Sequence variants of a nanobody designed against a YqaJ domain protein

The target was a YqaJ viral recombinase domain-containing protein from Alphaproteobacteria.

Target sequence: MIDASSFSSRHNAFWSNYTPTSEHYVRRINLEYAERWSPPLDKPMVPIRAALVAELAFARVCAKLSDIQADKIENIALADARRRMRPLLQDPLTLDHSITPEEDSQTSHMERILHSFFISKKKRIITRPVFAGCGYIDTSEGDIVIGGCLYEIKTVDRPFRSMDVRQLITYCALNNQSKQFDITNIGIINPRRGLYFEASVDAVSYEISGVSIQNLYDFIVHAISSGDISR

Starting nanobody, numbered sequentially along the chain: QGQLVESGGGLVQPGGSLRLSCADAGSLDGLITMGWYRQAPGKERELVARIFAIGIEEYADFVKGRFTISRDNAKSTLYLQMNSLKPEDTAMYYCAKRVKLGLGPAETYWGQGTRVTVSA

All structures and changes in binding were computed with a predictive model, and none was measured.

The first candidate, R98H+K100H, was predicted to impair binding severely. In the starting parent, CDR3 residue Arg98 formed a salt bridge with target Glu35, while Lys100 lay against target Glu35 and Tyr196. The mutant could not be placed reliably on the target. Histidine is shorter than either residue and mostly uncharged, so it probably suited this acidic site poorly, although the two effects could not be separated.

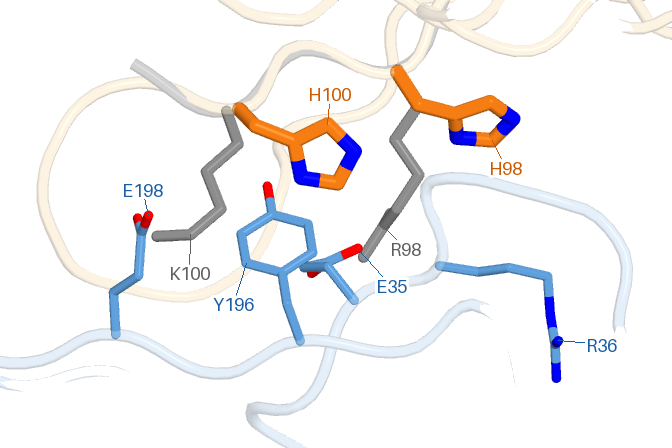
R98H+K100H superimposed on the parent's pose near target Glu35, Tyr196 and Glu198, with old side chains gray, new ones orange and target residues blue. These views use one predicted model apiece and draw its polar contacts as dashes; a bond that most other predictions lack is treated as absent in the text.

L103H, also in CDR3, was computed to be highly unfavorable. Leu103 had rested on target strand residues Asn185, Glu198, Ala199 and Ser200, and with histidine no dependable binding mode emerged. This single change suggested that the patch accommodates an aliphatic side chain much better than a polar ring.

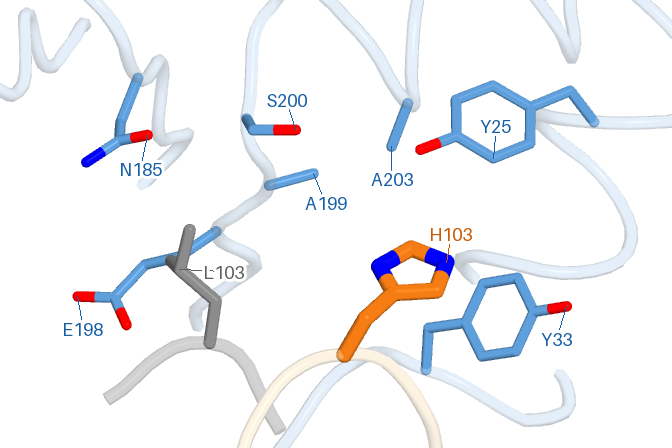
L103H superimposed on the parent's pose, with target Asn185, Glu198, Ala199 and Ser200.

The CDR2 pair R50Y+I56D was predicted to be neutral. Arg50 had been close to the similarly charged target Arg36, whereas Tyr50 made no lasting contact. Asp56 preserved the isoleucine's contact with target Pro39 and added a salt bridge to target Arg112, while binder Ile54 exchanged target Ser116 for Ser38. The apparently better charge pairing brought no net gain, perhaps because surface salt bridges must repay the cost of shedding water. Neither mutation was kept.

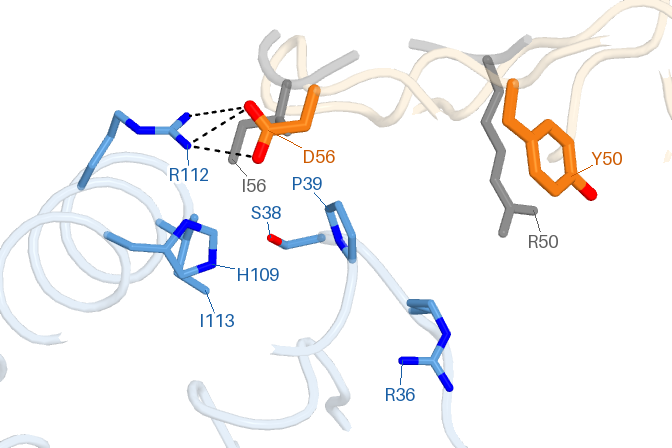
R50Y+I56D with target Arg36, Ser38, Pro39 and Arg112.

L31R+R98N was predicted to destabilize the complex greatly. In the parent, CDR1 residue Leu31 touched target Tyr196 and Arg98 paired with target Glu35; the candidate had no well-defined position. Putting a charge at a hydrophobic contact, removing the salt bridge, or both could have been responsible.

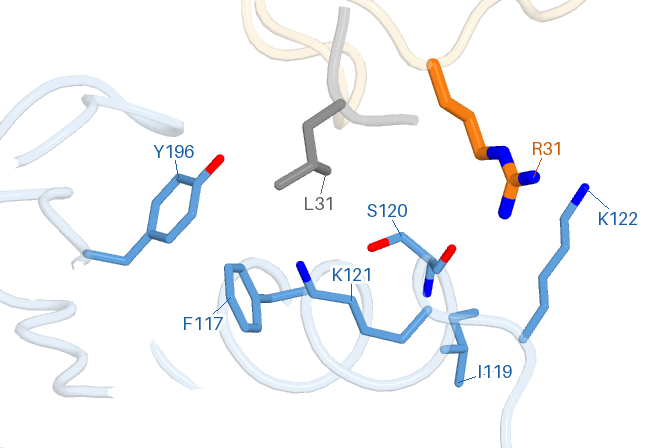
L31R overlaid on the parent's pose, with target Phe117, Lys121, Lys122 and Tyr196.

R50E was predicted to be deleterious. Reversing the charge beside target Arg36 might have been expected to turn repulsion into attraction, yet the nanobody's placement became uncertain. The contacts did not explain this result, and the starting design remained the parent.

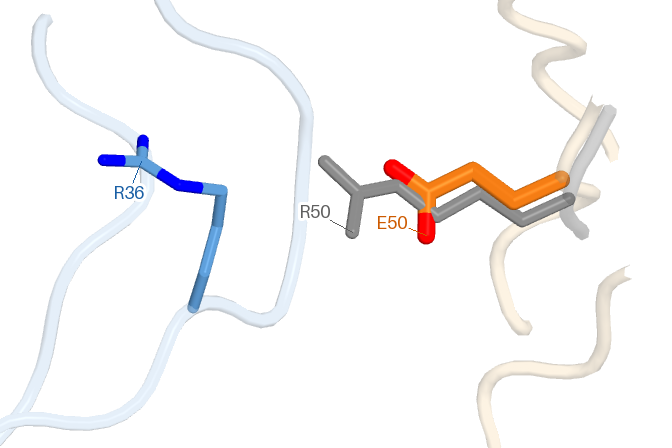
R50E with target Arg36.

T33Y, in CDR1, was predicted to improve binding. Neither threonine nor tyrosine made a persistent contact with the target, but the surrounding interface shifted. Binder Ile32 now met target Glu35, and binder Ile54 gained a contact with target Ser38 and a backbone hydrogen bond to target Arg112. Meanwhile, binder Leu31 left target Tyr196, and binder Lys100 and Ala106 eased away from Glu35. The larger ring may therefore have acted indirectly, by adjusting how the loops sat. This candidate became the parent.

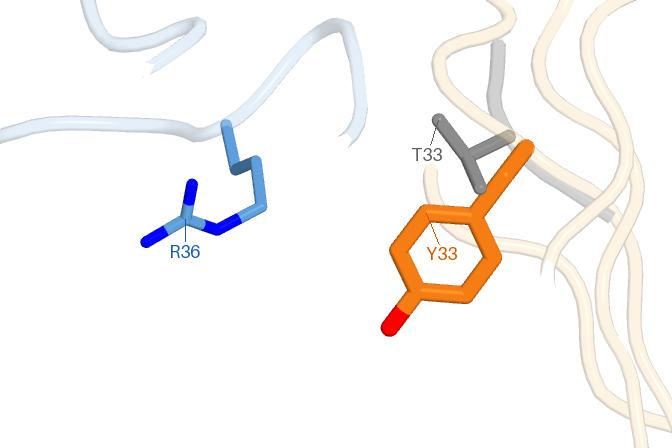
T33Y with target Arg36.

On this background, E57A was computed to leave binding essentially unchanged. Glu57 of CDR2 had no consistent partner on the target, and alanine only grazed target Pro39. The position appeared to be peripheral, and the glutamate was retained.

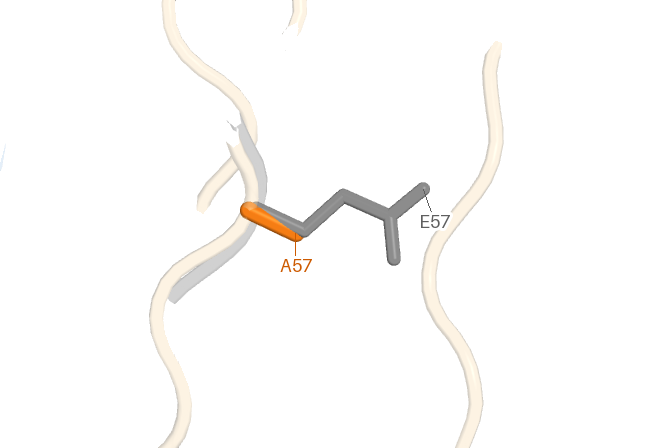
E57A, with no target residue near enough to be shown.

For I56V+R98N, the prediction was a large loss of binding. Binder Ile56 had lain against target Pro39 and Arg112, and Arg98 had combined close packing with its salt bridge to target Glu35. No reliable complex was obtained for the mutant. Valine removes only one carbon, whereas asparagine gives up both charge and reach, making R98N the likelier cause, though it was not tested alone.

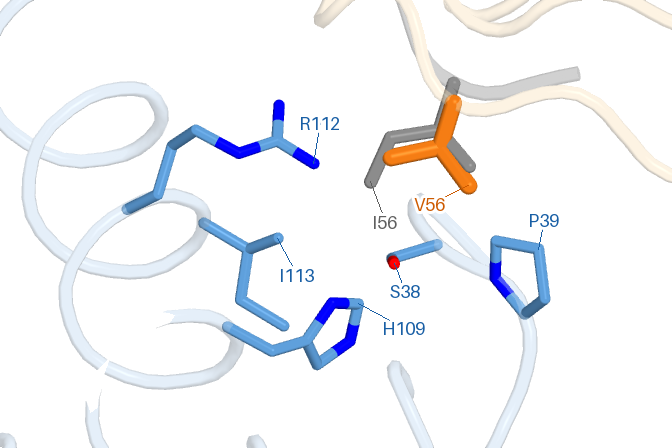
I56V with target Pro39, His109, Arg112 and Ile113.

I32K+R98N was predicted to be strongly deleterious. Both original side chains contacted target Glu35, and without them the binding mode was unresolved. Lysine at position 32 could in principle have supplied the positive charge lost from position 98, but the result suggested that a charge on a different loop was no substitute for the parent's arrangement.

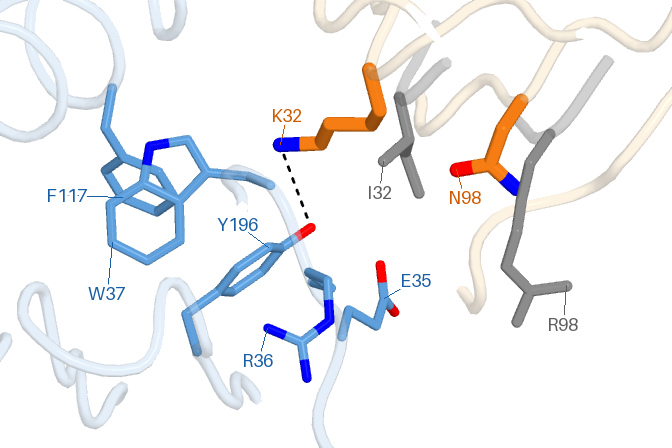
I32K+R98N with target Glu35, Arg36, Trp37 and Tyr196.

I54Y+A106Y was computed to be very unfavorable. Binder Ile54 had nestled among target Trp37, Ser38, Ile113 and Ser116, where a loop meets a helix, while Ala106 of CDR3 only brushed target Glu35. The double mutant found no convincing fit. Either tyrosine may have been too bulky for its surroundings.

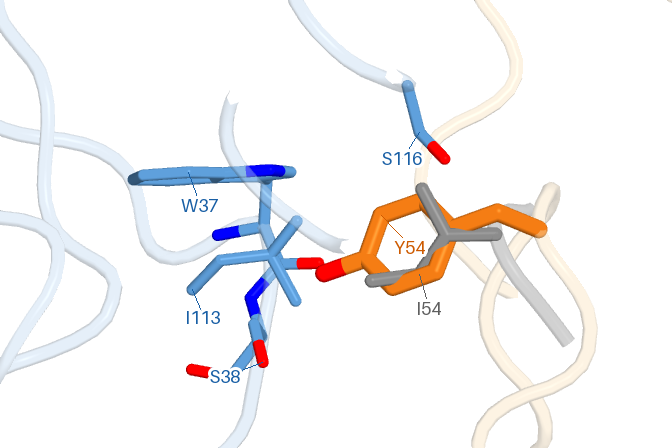
I54Y overlaid on the parent's pose, with target Trp37, Ser38, Ile113 and Ser116.

The single mutation I54D was predicted to impair binding. The nanobody adopted a different pose, in which Asp54 had no stable contact in place of the isoleucine's packing and its backbone hydrogen bond to target Arg112. A carboxylate is costly to bury, and probably could not be accommodated against target Trp37 and Ile113. The T33Y variant remained the parent.

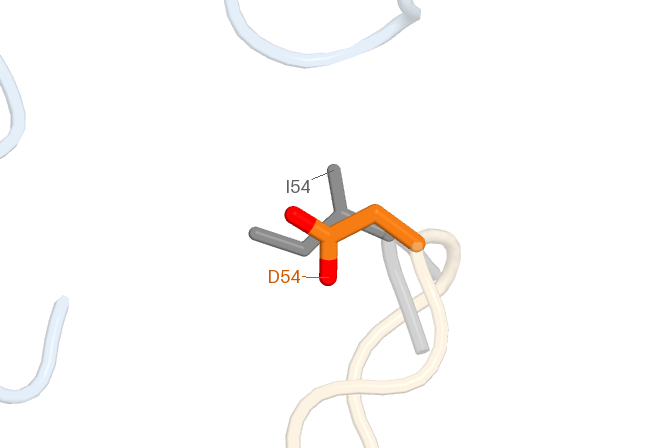
I54D with the parent superimposed on the new pose, and no target residue close enough to be shown.

I32L+G55D was predicted to stabilize the complex. In CDR1, Ile32 had contacted target Glu35, and leucine reached both Glu35 and Tyr196. In CDR2, Asp55 only skimmed target Arg112, as glycine had. Elsewhere, binder Ala106 settled back against Glu35, Arg98 lost its packing there but kept its salt bridge, and Lys100 lost a salt bridge that it had made to target Glu198 in the parent. Leucine's different branching may have fitted the aromatic ring better, but a contribution from Asp55, such as attraction to Arg112, could not be excluded. Both mutations passed into the new parent.

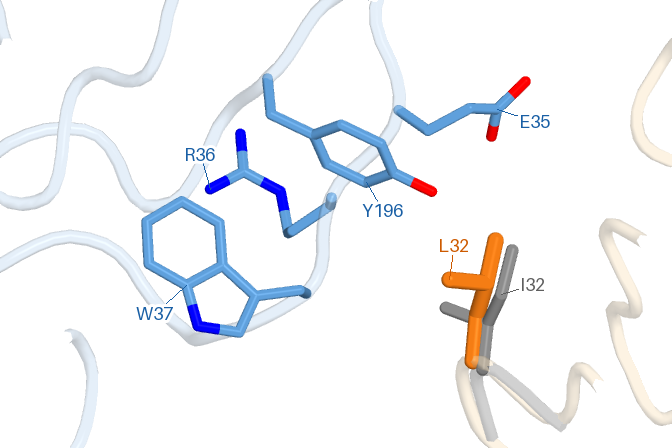
I32L with target Glu35, Arg36, Trp37 and Tyr196.

L32H was computed to be unfavorable. Histidine stayed against target Tyr196 and formed a hydrogen bond to it, but gave up the leucine's contact with target Glu35. Binder Lys100 also recovered its salt bridge to target Glu198. The added polar interactions apparently did not compensate for losing a nonpolar side chain that spanned Glu35 and Tyr196.

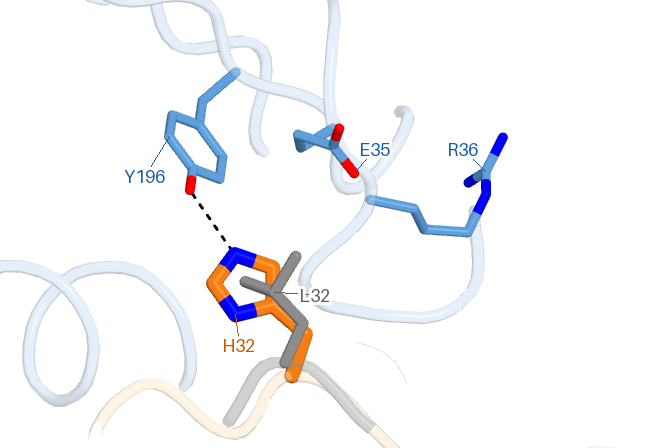
L32H with target Glu35, Arg36 and Tyr196.

L32Y+R50D was predicted to weaken binding sharply. It replaced both the leucine lying on target Glu35 and Tyr196 and the arginine near target Arg36, and the resulting model was too uncertain to assign contacts. Tyrosine may have crowded the site, and an acidic residue at position 50 had already fared poorly in R50E, so either mutation could have contributed.

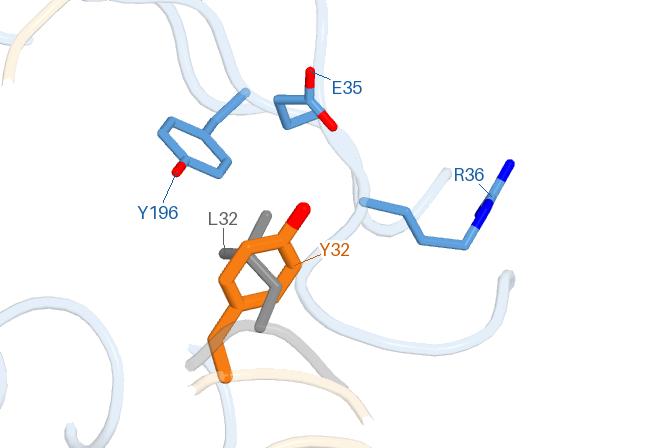
L32Y superimposed on the parent's pose, with target Glu35, Arg36 and Tyr196.

A106G was predicted to be neutral. The alanine's packing against target Glu35 gave way to a backbone hydrogen bond with the same residue, and binder Lys100 again paired with target Glu198. These gains may have been offset by the lost methyl group and the flexibility of glycine. The mutation was not carried forward.

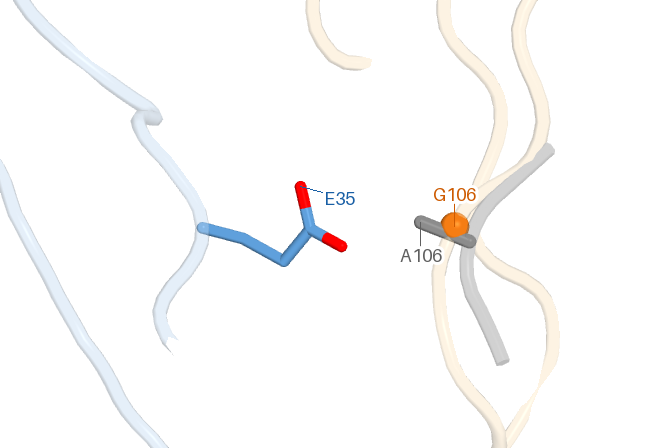
A106G with target Glu35.

The best design of the series was therefore I32L+T33Y+G55D. It was predicted to bind far better than the starting nanobody, although its interface was modelled with only moderate confidence.

Final nanobody: QGQLVESGGGLVQPGGSLRLSCADAGSLDGLLYMGWYRQAPGKERELVARIFAIDIEEYADFVKGRFTISRDNAKSTLYLQMNSLKPEDTAMYYCAKRVKLGLGPAETYWGQGTRVTVSA

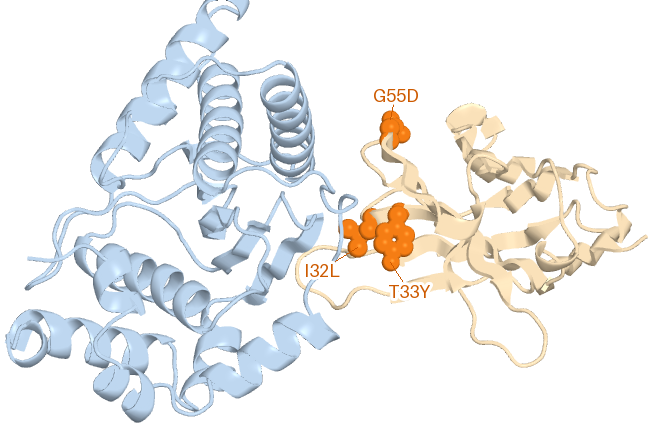
The final complex, with the target pale blue, the nanobody pale orange and the side chains of I32L+T33Y+G55D as orange spheres.

Taken together, the predictions favored aliphatic side chains at three sites: binder Leu32 against target Glu35 and Tyr196, binder Ile54 against target Trp37, Ser38 and Ile113, and binder Leu103 on target Asn185 and Glu198 to Ser200. They also favored keeping a long, positive side chain at position 98 to pair with target Glu35. Every candidate lacking Arg98 fared far worse, although each carried a second mutation. Tyrosine was preferred to threonine at binder position 33 despite making no steady contact, and Asp55 was supported only in combination with Leu32.

Around these positions, the aromatic ring of binder Phe52, which was never varied, covered the target loop from Arg36 to Pro39. Binder Ile56 and Glu58 also met Pro39, while Lys100 rested on target Tyr196 and Ala106 on target Glu35. There was some latitude for alanine at binder position 57, glycine at 106, and Tyr50 together with Asp56. The predictions argued against histidine at 32 or 103, aspartate at 54 and an acidic residue at 50, and, less certainly, against bulky rings at 32, 54 or 106. On this surface, they favored preserving well-fitted nonpolar contacts over simply adding hydrogen bonds or salt bridges.